The target is the bacterial protein ApaG.

Target sequence: MNDRTRDDGGDYVLDIDVATRYLDEQSEPAQDRYVFAYTIRIRNDGRQPARLLGRHWRITDANGKVEEVVGDGVVGEQPWLWPGDDFTYTSGAVLGTSLGTMQGSYAMLADDGTRFRATIPAFTLAVPRTLH

Starting nanobody, numbered sequentially along the chain as the target is: EVQLVESGGGLVQTGDSLRLSCAASGSDFSAMQMAWFRQAPGKQRELVARVEILDGIYYADFAKVRFTISRDTAKQTVYLQMSSLRPEDTAVYYCAVEHSPRLYWGQGTQVTVSS

Computed backbone of the complex, before any changes:
């Protein structure tokens, strides 16, 4: 039989989708206040059940101002995700500019005791050009 | 920075209704979500319901039929209408408000449901 070290690729995998929306009714551009919503869907595409323990965000505006966030859970919860489960939530950010980015990661704990981080790909927060 | 004031708790009997309120205030405040959690003695705090900034509403399974969350965005106030209360609903109920990136918690209001 094959003696190679077992490849555990695929045990600790999250699929992360992000959608954003500019909230014009809650924004005050004359006061440099731009409010955005982001909806994140997190699906466990791995083979191990895992619990989301925390989040880390890096939020950068168009002036290069960076805000970092480290916190427990998401939306007050630390969801347990079985393989194939997903969790969707909507939150938001307030920027001082009409353009910025967010990126980060989730801290995860698999049921086998393994800790891993799932990267959240950078995404853009921007006022749409056609918004009047 | 964000201040939360809960009200509406108390002692009631099985089958009664209660309405909880939580008013949020603070400078430069945008509520990304407003939520109710509860914690019974010796148990972990658990979600009851939340309403998100895009009006998505989520309930815990135990709350889906008997509880209704709502908010008044102009007053930055979130409500929890509880009906058909049972002794197992006895807990401290906490208001939570997210002004991203931080989640703020109220001091809690006791709900006690007697047999």
């Amino acid at each position: 039989m094959n003696d190679r070290t077992r490849d555990d690729g695929g045990d600790y995998v999250l699929d992360i989708d992000v959608a954003t929306r500019y909230l014009d009714e809650q924004s005050e551009p004359a006061q440099d206040r731009y409010v955005f919503a982001y909806t994140i869907r997190i699906r466990n595409d791995g083979r191990q059940p895992a619990r989301l323990l925390g989040r880390h965000w890096r939020i950068t505006d168009a002036n290069g101002k960076v805000e970092e966030v480290v916190g427990d859970g998401v939306v007050g919860e630390q969801p347990w995700l079985w393989p194939g489960d997903d969790f969707t939530y909507t939150s938001g950010a307030v920027l001082g500019t009409s353009l910025g980015t967010m990126q980060g990661s989730y801290a995860m704990l698999a049921d086998d005791g393994t800790r891993f981080r799932a990267t959240i790909p950078a995404f853009t927060l921007a006022v749409p050009r056609t918004l009047h | 920075e964000v201040q939360l004031v809960e009200s509406g708790g108390g002692l009631v009997q099985t089958g009664d209704s209660l309405r909880l309120s939580c008013a949020a205030s603070g400078s430069d405040f945008s509520a990304m979500q407003m939520a109710w959690f509860r914690q019974a003695p010796g148990k972990q705090r658990e979600l009851v319901a939340r309403v998100e900034i895009l009006d998505g509403i989520y309930y815990a399974d135990f709350a889906k039929v008997r509880f209704t969350i709502s908010r008044d965005t102009a007053k930055q106030t979130v409500y929890l209408q509880m009906s058909s209360l049972r002794p197992e609903d006895t807990a401290v109920y906490y208001c939570a408000v997210e002004h991203s990136p931080r989640l703020y918690w109220g001091q809690g209001t006791q709900v006690t449901v007697s047999s």

All structures and binding outcomes here are computer predictions, and none has been measured.

## Mutant 1: A31->G

As a result of A31->G in CDR1, the binder is predicted to lose affinity relative to the starting design, our first baseline. A31 has no stable target contact, and glycine only grazes the target's Q26. Nearby, the binder's S30 loses its hydrogen bond to target R33, and M32 leaves target G92 and A93. Glycine frees the backbone, so it may loosen CDR1 more than new contacts elsewhere can make up for.

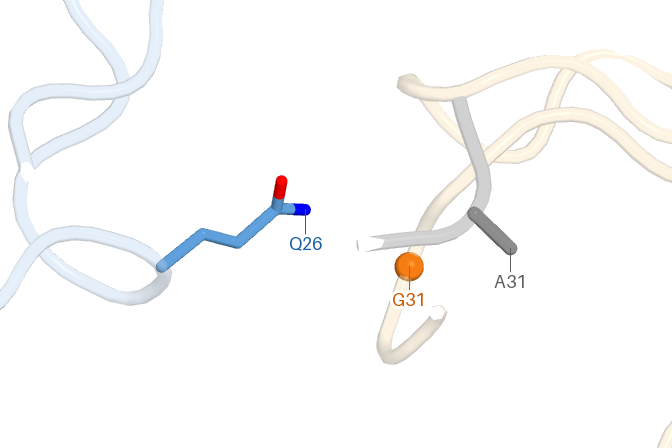
A31->G near target Q26, with the old binder overlaid on the new pose; close-ups show the old side chain in gray, the new in orange and target residues in blue. These views use one predicted model apiece and draw its polar contacts as dashes; the text counts only contacts that most of the models share.

## Mutant 2: L54->Y

Compared with the baseline, the binder carrying L54->Y in CDR2 shows a large loss of predicted affinity. Leucine lies against target R21, L23, A37 and T90. Tyrosine keeps these neighbours except A37, while the binder's R50 and E52 lose their packing with target V75 and Y89, respectively. The long, flat ring probably cannot settle as closely as branched leucine.

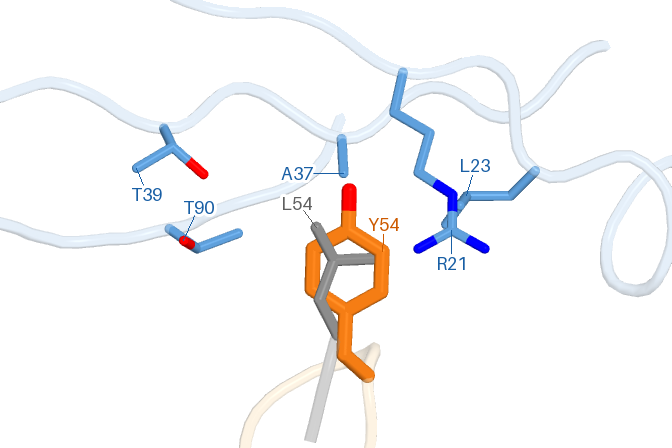
L54->Y beside target R21, L23, A37 and T90.

## Mutant 3: I53->Y

The modelled affinity of the I53->Y mutant, also in CDR2, sinks far below the baseline. Isoleucine touches target L23 and Q26, whereas tyrosine reaches S91 and G92 and hydrogen-bonds to the G92 backbone. The binder's M32 loses G92 and A93, and its Q33 trades contact with V75 for a hydrogen bond to the T90 backbone. The ring may crowd its neighbours, at a cost the new bonds do not repay.

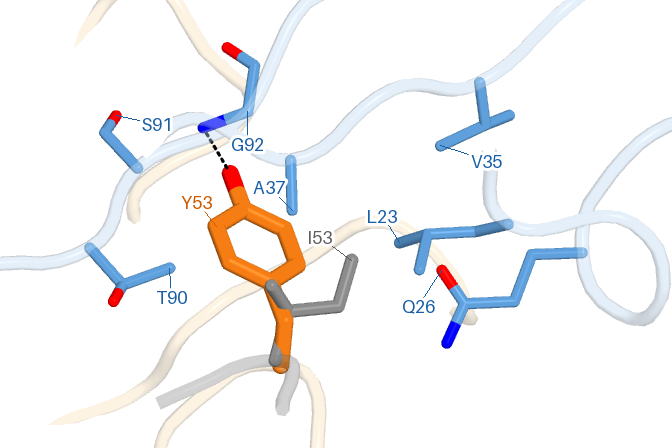
I53->Y with target L23, Q26, S91 and G92.

## Mutant 4: S100->E

The CDR3 replacement S100->E seems to hurt predicted binding. Serine hydrogen-bonds to the backbone of target G92. Glutamate instead forms a salt bridge with target R55 and hydrogen bonds with Y38 and W57, while the binder's M32 and I53 lose some of their packing. The new interactions look attractive, but partly burying a charge is costly, and a short side chain may suit this spot better.

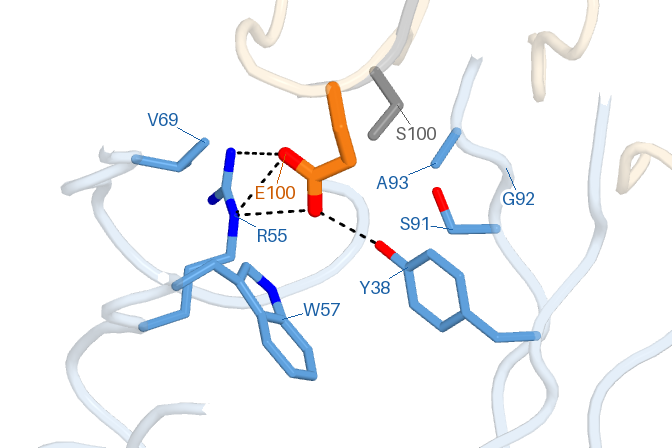
S100->E among target Y38, R55, W57 and G92.

## Mutant 5: I53->V

Of the baseline and the I53->V mutant, the better predicted binder is the mutant. One carbon smaller, this CDR2 side chain moves from target L23 and Q26 to T90 and S91. CDR1 also rearranges: S30 meets target V35, and A31 touches G92 and makes a backbone hydrogen bond to Q26. M32 gives up G92 and A93, and S100 its bond to the G92 backbone. Valine seems to nestle against the target strand where larger residues fit poorly. This mutant becomes the baseline.

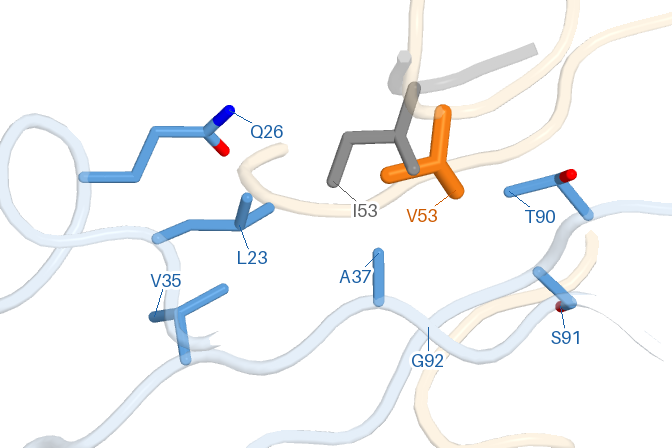
I53->V with target L23, Q26, T90 and S91.

## Mutant 6: Q33->V

As a result of Q33->V in CDR1, predicted affinity rises. Glutamine rests against target V75, and valine keeps that contact while adding S91. A compact nonpolar group plausibly fills this space without the cost of stripping water from an amide. The gain comes even though the binder's E98 loses a salt bridge with target R55. The baseline now carries both I53->V and Q33->V.

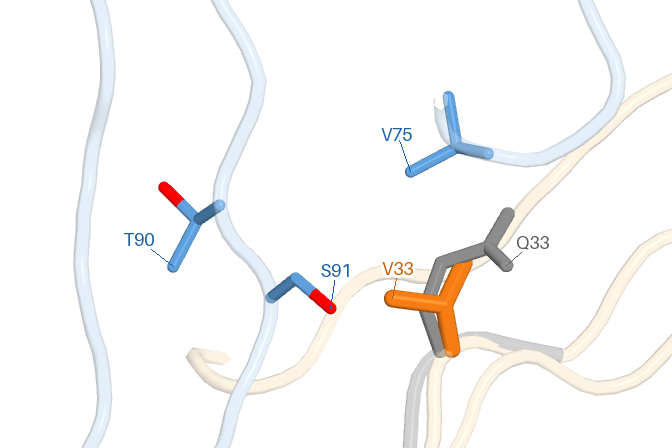
Q33->V beside target V75, T90 and S91.

## Mutant 7: E52->D

Compared with the baseline, the binder carrying E52->D in CDR2 shows essentially no change in predicted affinity. Glutamate lies along target Y89 and T90 and hydrogen-bonds to the T90 backbone, while the shorter aspartate retains only the packing with T90. The binder's V53 loses T90, but E98 regains its salt bridge with target R55, so the changes may cancel. The baseline keeps E52.

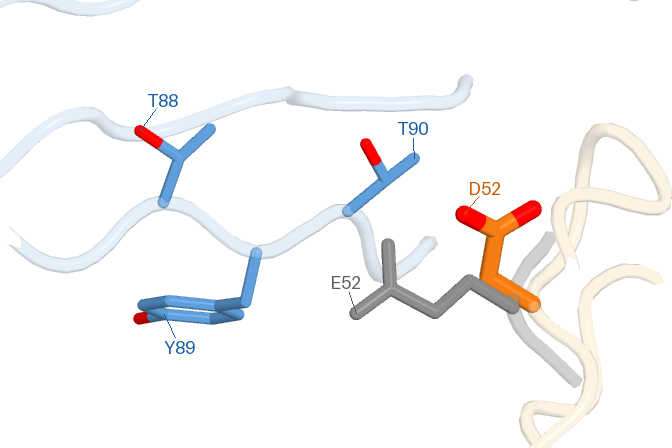
E52->D next to target T88, Y89 and T90.

## Mutant 8: E52->H

The E52->H mutant's computed affinity falls far below the baseline. Histidine holds none of glutamate's contacts with target Y89 and T90, and the binder shifts on the target. In CDR1, D28 and S30 lose their bonds to target R33. Since aspartate is tolerated, the position appears to need an acidic or slender side chain, and a bulkier, mostly neutral ring is neither.

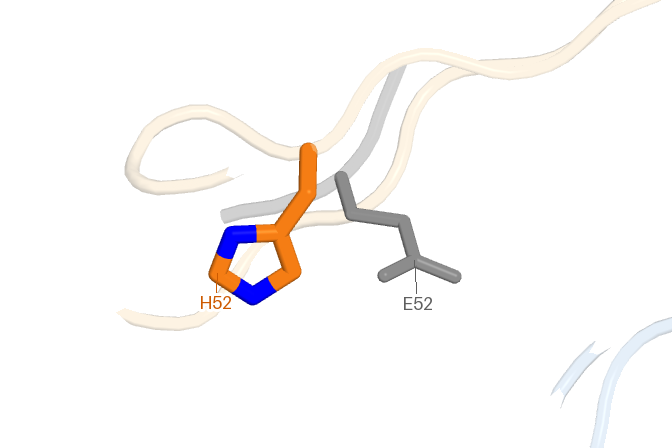
E52->H, with the old binder overlaid on the new pose and no target residue near enough to draw.

## Mutant 9: E98->D

The CDR3 replacement E98->D is predicted to hurt binding badly. Glutamate leans against target V75 and hydrogen-bonds to its backbone and to S91. Aspartate has the same charge but only brushes R55, V75 and S91. Further along the loop, S100 and R102 lose their hydrogen bonds to the backbones of target G92 and E68, respectively. The shortening tolerated at binder position 52 is costly here, probably because the carboxylate no longer reaches its partners.

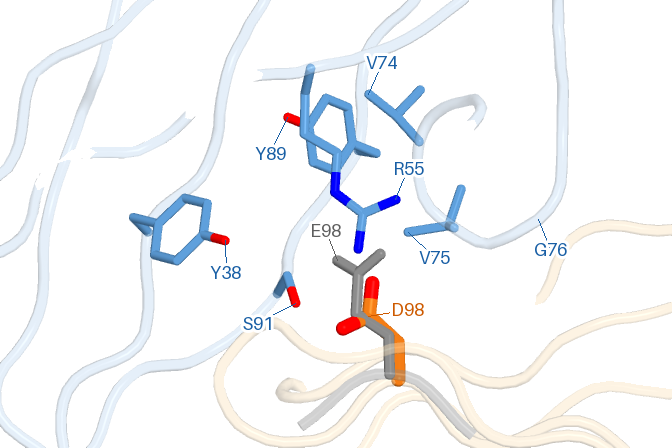
E98->D near target R55, V75 and S91.

## Mutant 10: V33->E

Between the baseline and the V33->E mutant, the baseline is by far the better predicted binder. Glutamate in this CDR1 position keeps valine's contacts with target V75 and S91 and adds a hydrogen bond to S91. However, the binder's E98 loses its packing with V75, and framework residue F37 leaves target E77. The likely problem is a partly buried negative charge close to E98, which uses the same target residues.

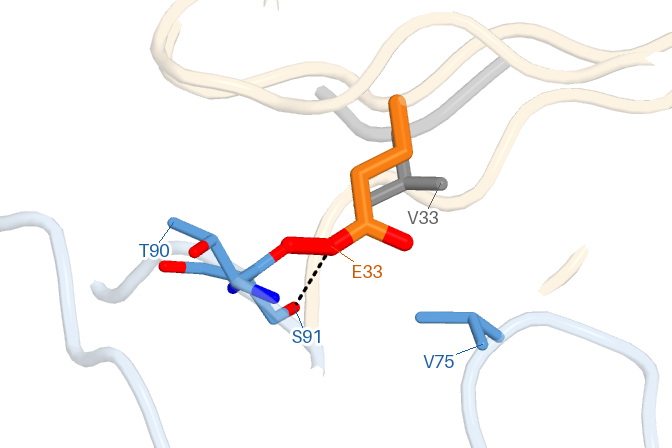
V33->E beside target V75, T90 and S91.

## Mutant 11: E98->M

As a result of E98->M in CDR3, much predicted affinity is lost. Methionine is long enough to touch target V75, but it does not reproduce glutamate's hydrogen bonds to the V75 backbone and S91. The binder's S100 again loses its bond to target G92, and R102 lets go of E68 and V69. Reach without a good hydrogen-bond acceptor seems insufficient to anchor the loop.

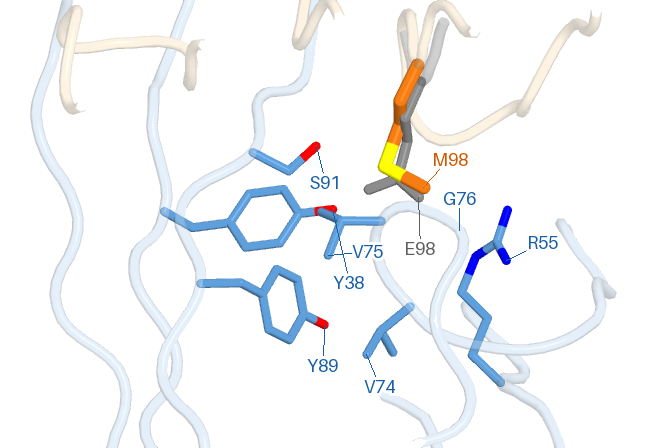
E98->M near target R55, V75 and S91.

## Mutant 12: D28->V

Compared with the baseline, the binder carrying D28->V in CDR1 shows lower predicted affinity. Aspartate forms a salt bridge with target R33, whereas uncharged valine finds no lasting partner. The loop rearranges: S30 and M32 make new contacts, but S30 leaves target V35 and A31 loses its backbone bond to Q26. The charge pair probably helps hold this end of CDR1 in place.

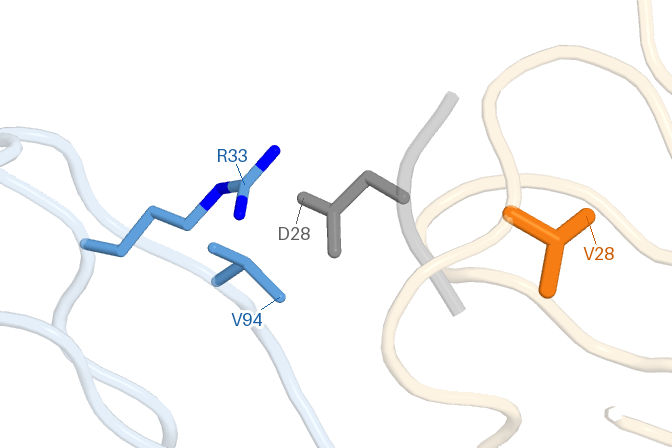
D28->V with target R33 and V94.

## Mutant 13: A31->S

The A31->S mutant's modelled affinity drops below the baseline. In this baseline, CDR1 residue A31 touches target G92 and makes a backbone hydrogen bond to Q26. Serine keeps neither, and the binder also loses the D28 salt bridge with target R33 and the S30 contact with V35. Together with the glycine result, this suggests that alanine's methyl group favors a loop shape that presents its neighbours well.

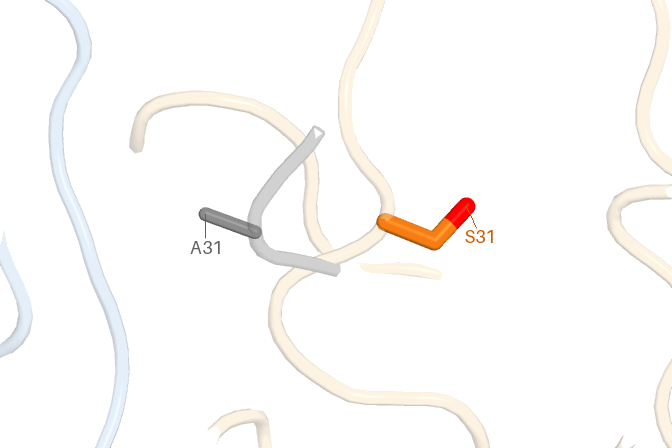
A31->S, with the old binder overlaid on the new pose and no target residue within drawing range.

## Mutant 14: V53->I

The replacement V53->I, which restores the original CDR2 residue, seems to weaken predicted binding. Valine sits against target A37, T90 and S91, while isoleucine returns to L23 and Q26. The binder's D28 and F29 gain backbone hydrogen bonds to target R33, but the D28 salt bridge goes, as does S30's packing with Q26 and V35. The preference for valine therefore holds with either glutamine or valine at binder position 33.

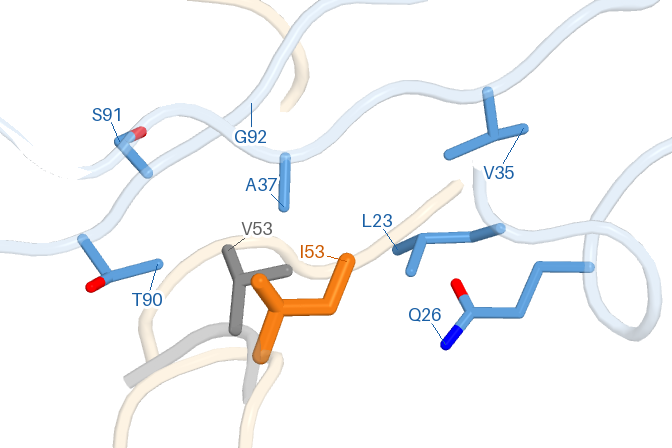
V53->I with target L23, Q26, A37, T90 and S91.

## Mutant 15: E98->W

Of the baseline and the E98->W mutant, the baseline is expected to bind much better. Tryptophan covers target V75 and G76 but lacks glutamate's hydrogen bonds to V75 and S91. Its CDR3 neighbour S100 loses its bonds to the backbones of target G92 and V94. As with methionine, nonpolar surface appears to be no substitute for a well-placed carboxylate.

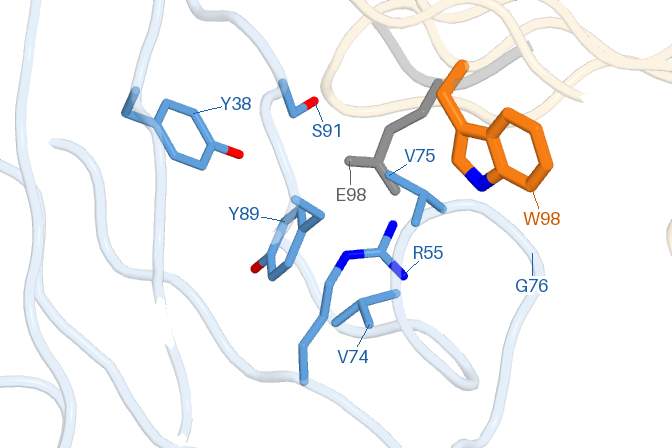
E98->W near target V75, G76 and S91.

## What ApaG wants from a binder

The best design carries I53->V and Q33->V. It is predicted to bind far better than the starting nanobody, with a confidently modelled interface.

Final sequence: EVQLVESGGGLVQTGDSLRLSCAASGSDFSAMVMAWFRQAPGKQRELVARVEVLDGIYYADFAKVRFTISRDTAKQTVYLQMSSLRPEDTAVYYCAVEHSPRLYWGQGTQVTVSS

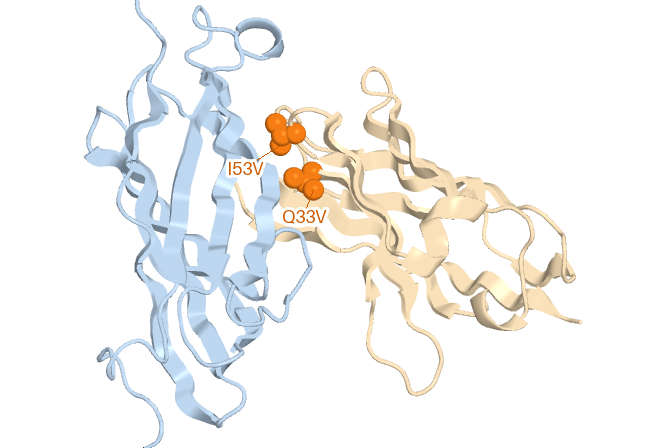
The final complex, with the target in pale blue, the binder in pale orange and the side chains that differ from the start as orange spheres.

The predictions favor compact aliphatic side chains around the target strand bearing T90 and S91. The binder's V33 fits against target V75 and S91, V53 against A37, T90 and S91, and L54 against R21, A37 and T90. Alanine is preferred at binder position 31, and serine over glutamate at 100.

They also favor acidic residues in particular places. The binder's E98 appears to need both its length and its carboxylate to link target V75 and S91. D28 pairs with target R33, and position 52 accepts either acid beside target T90. The model also has the binder's R50 paired with target E77, F37 and L47 beside that same residue, and P101 against W57, I59 and V69, though these positions are untested.

The predictions argue against rings at binder positions 52, 53, 54 and 98, glutamate at 33 or 100, glycine or serine at 31, shortening E98, and removing the charge at 28 or 98. A new hydrogen bond or salt bridge does not by itself raise predicted affinity, so judge each replacement also by what happens to its neighbours.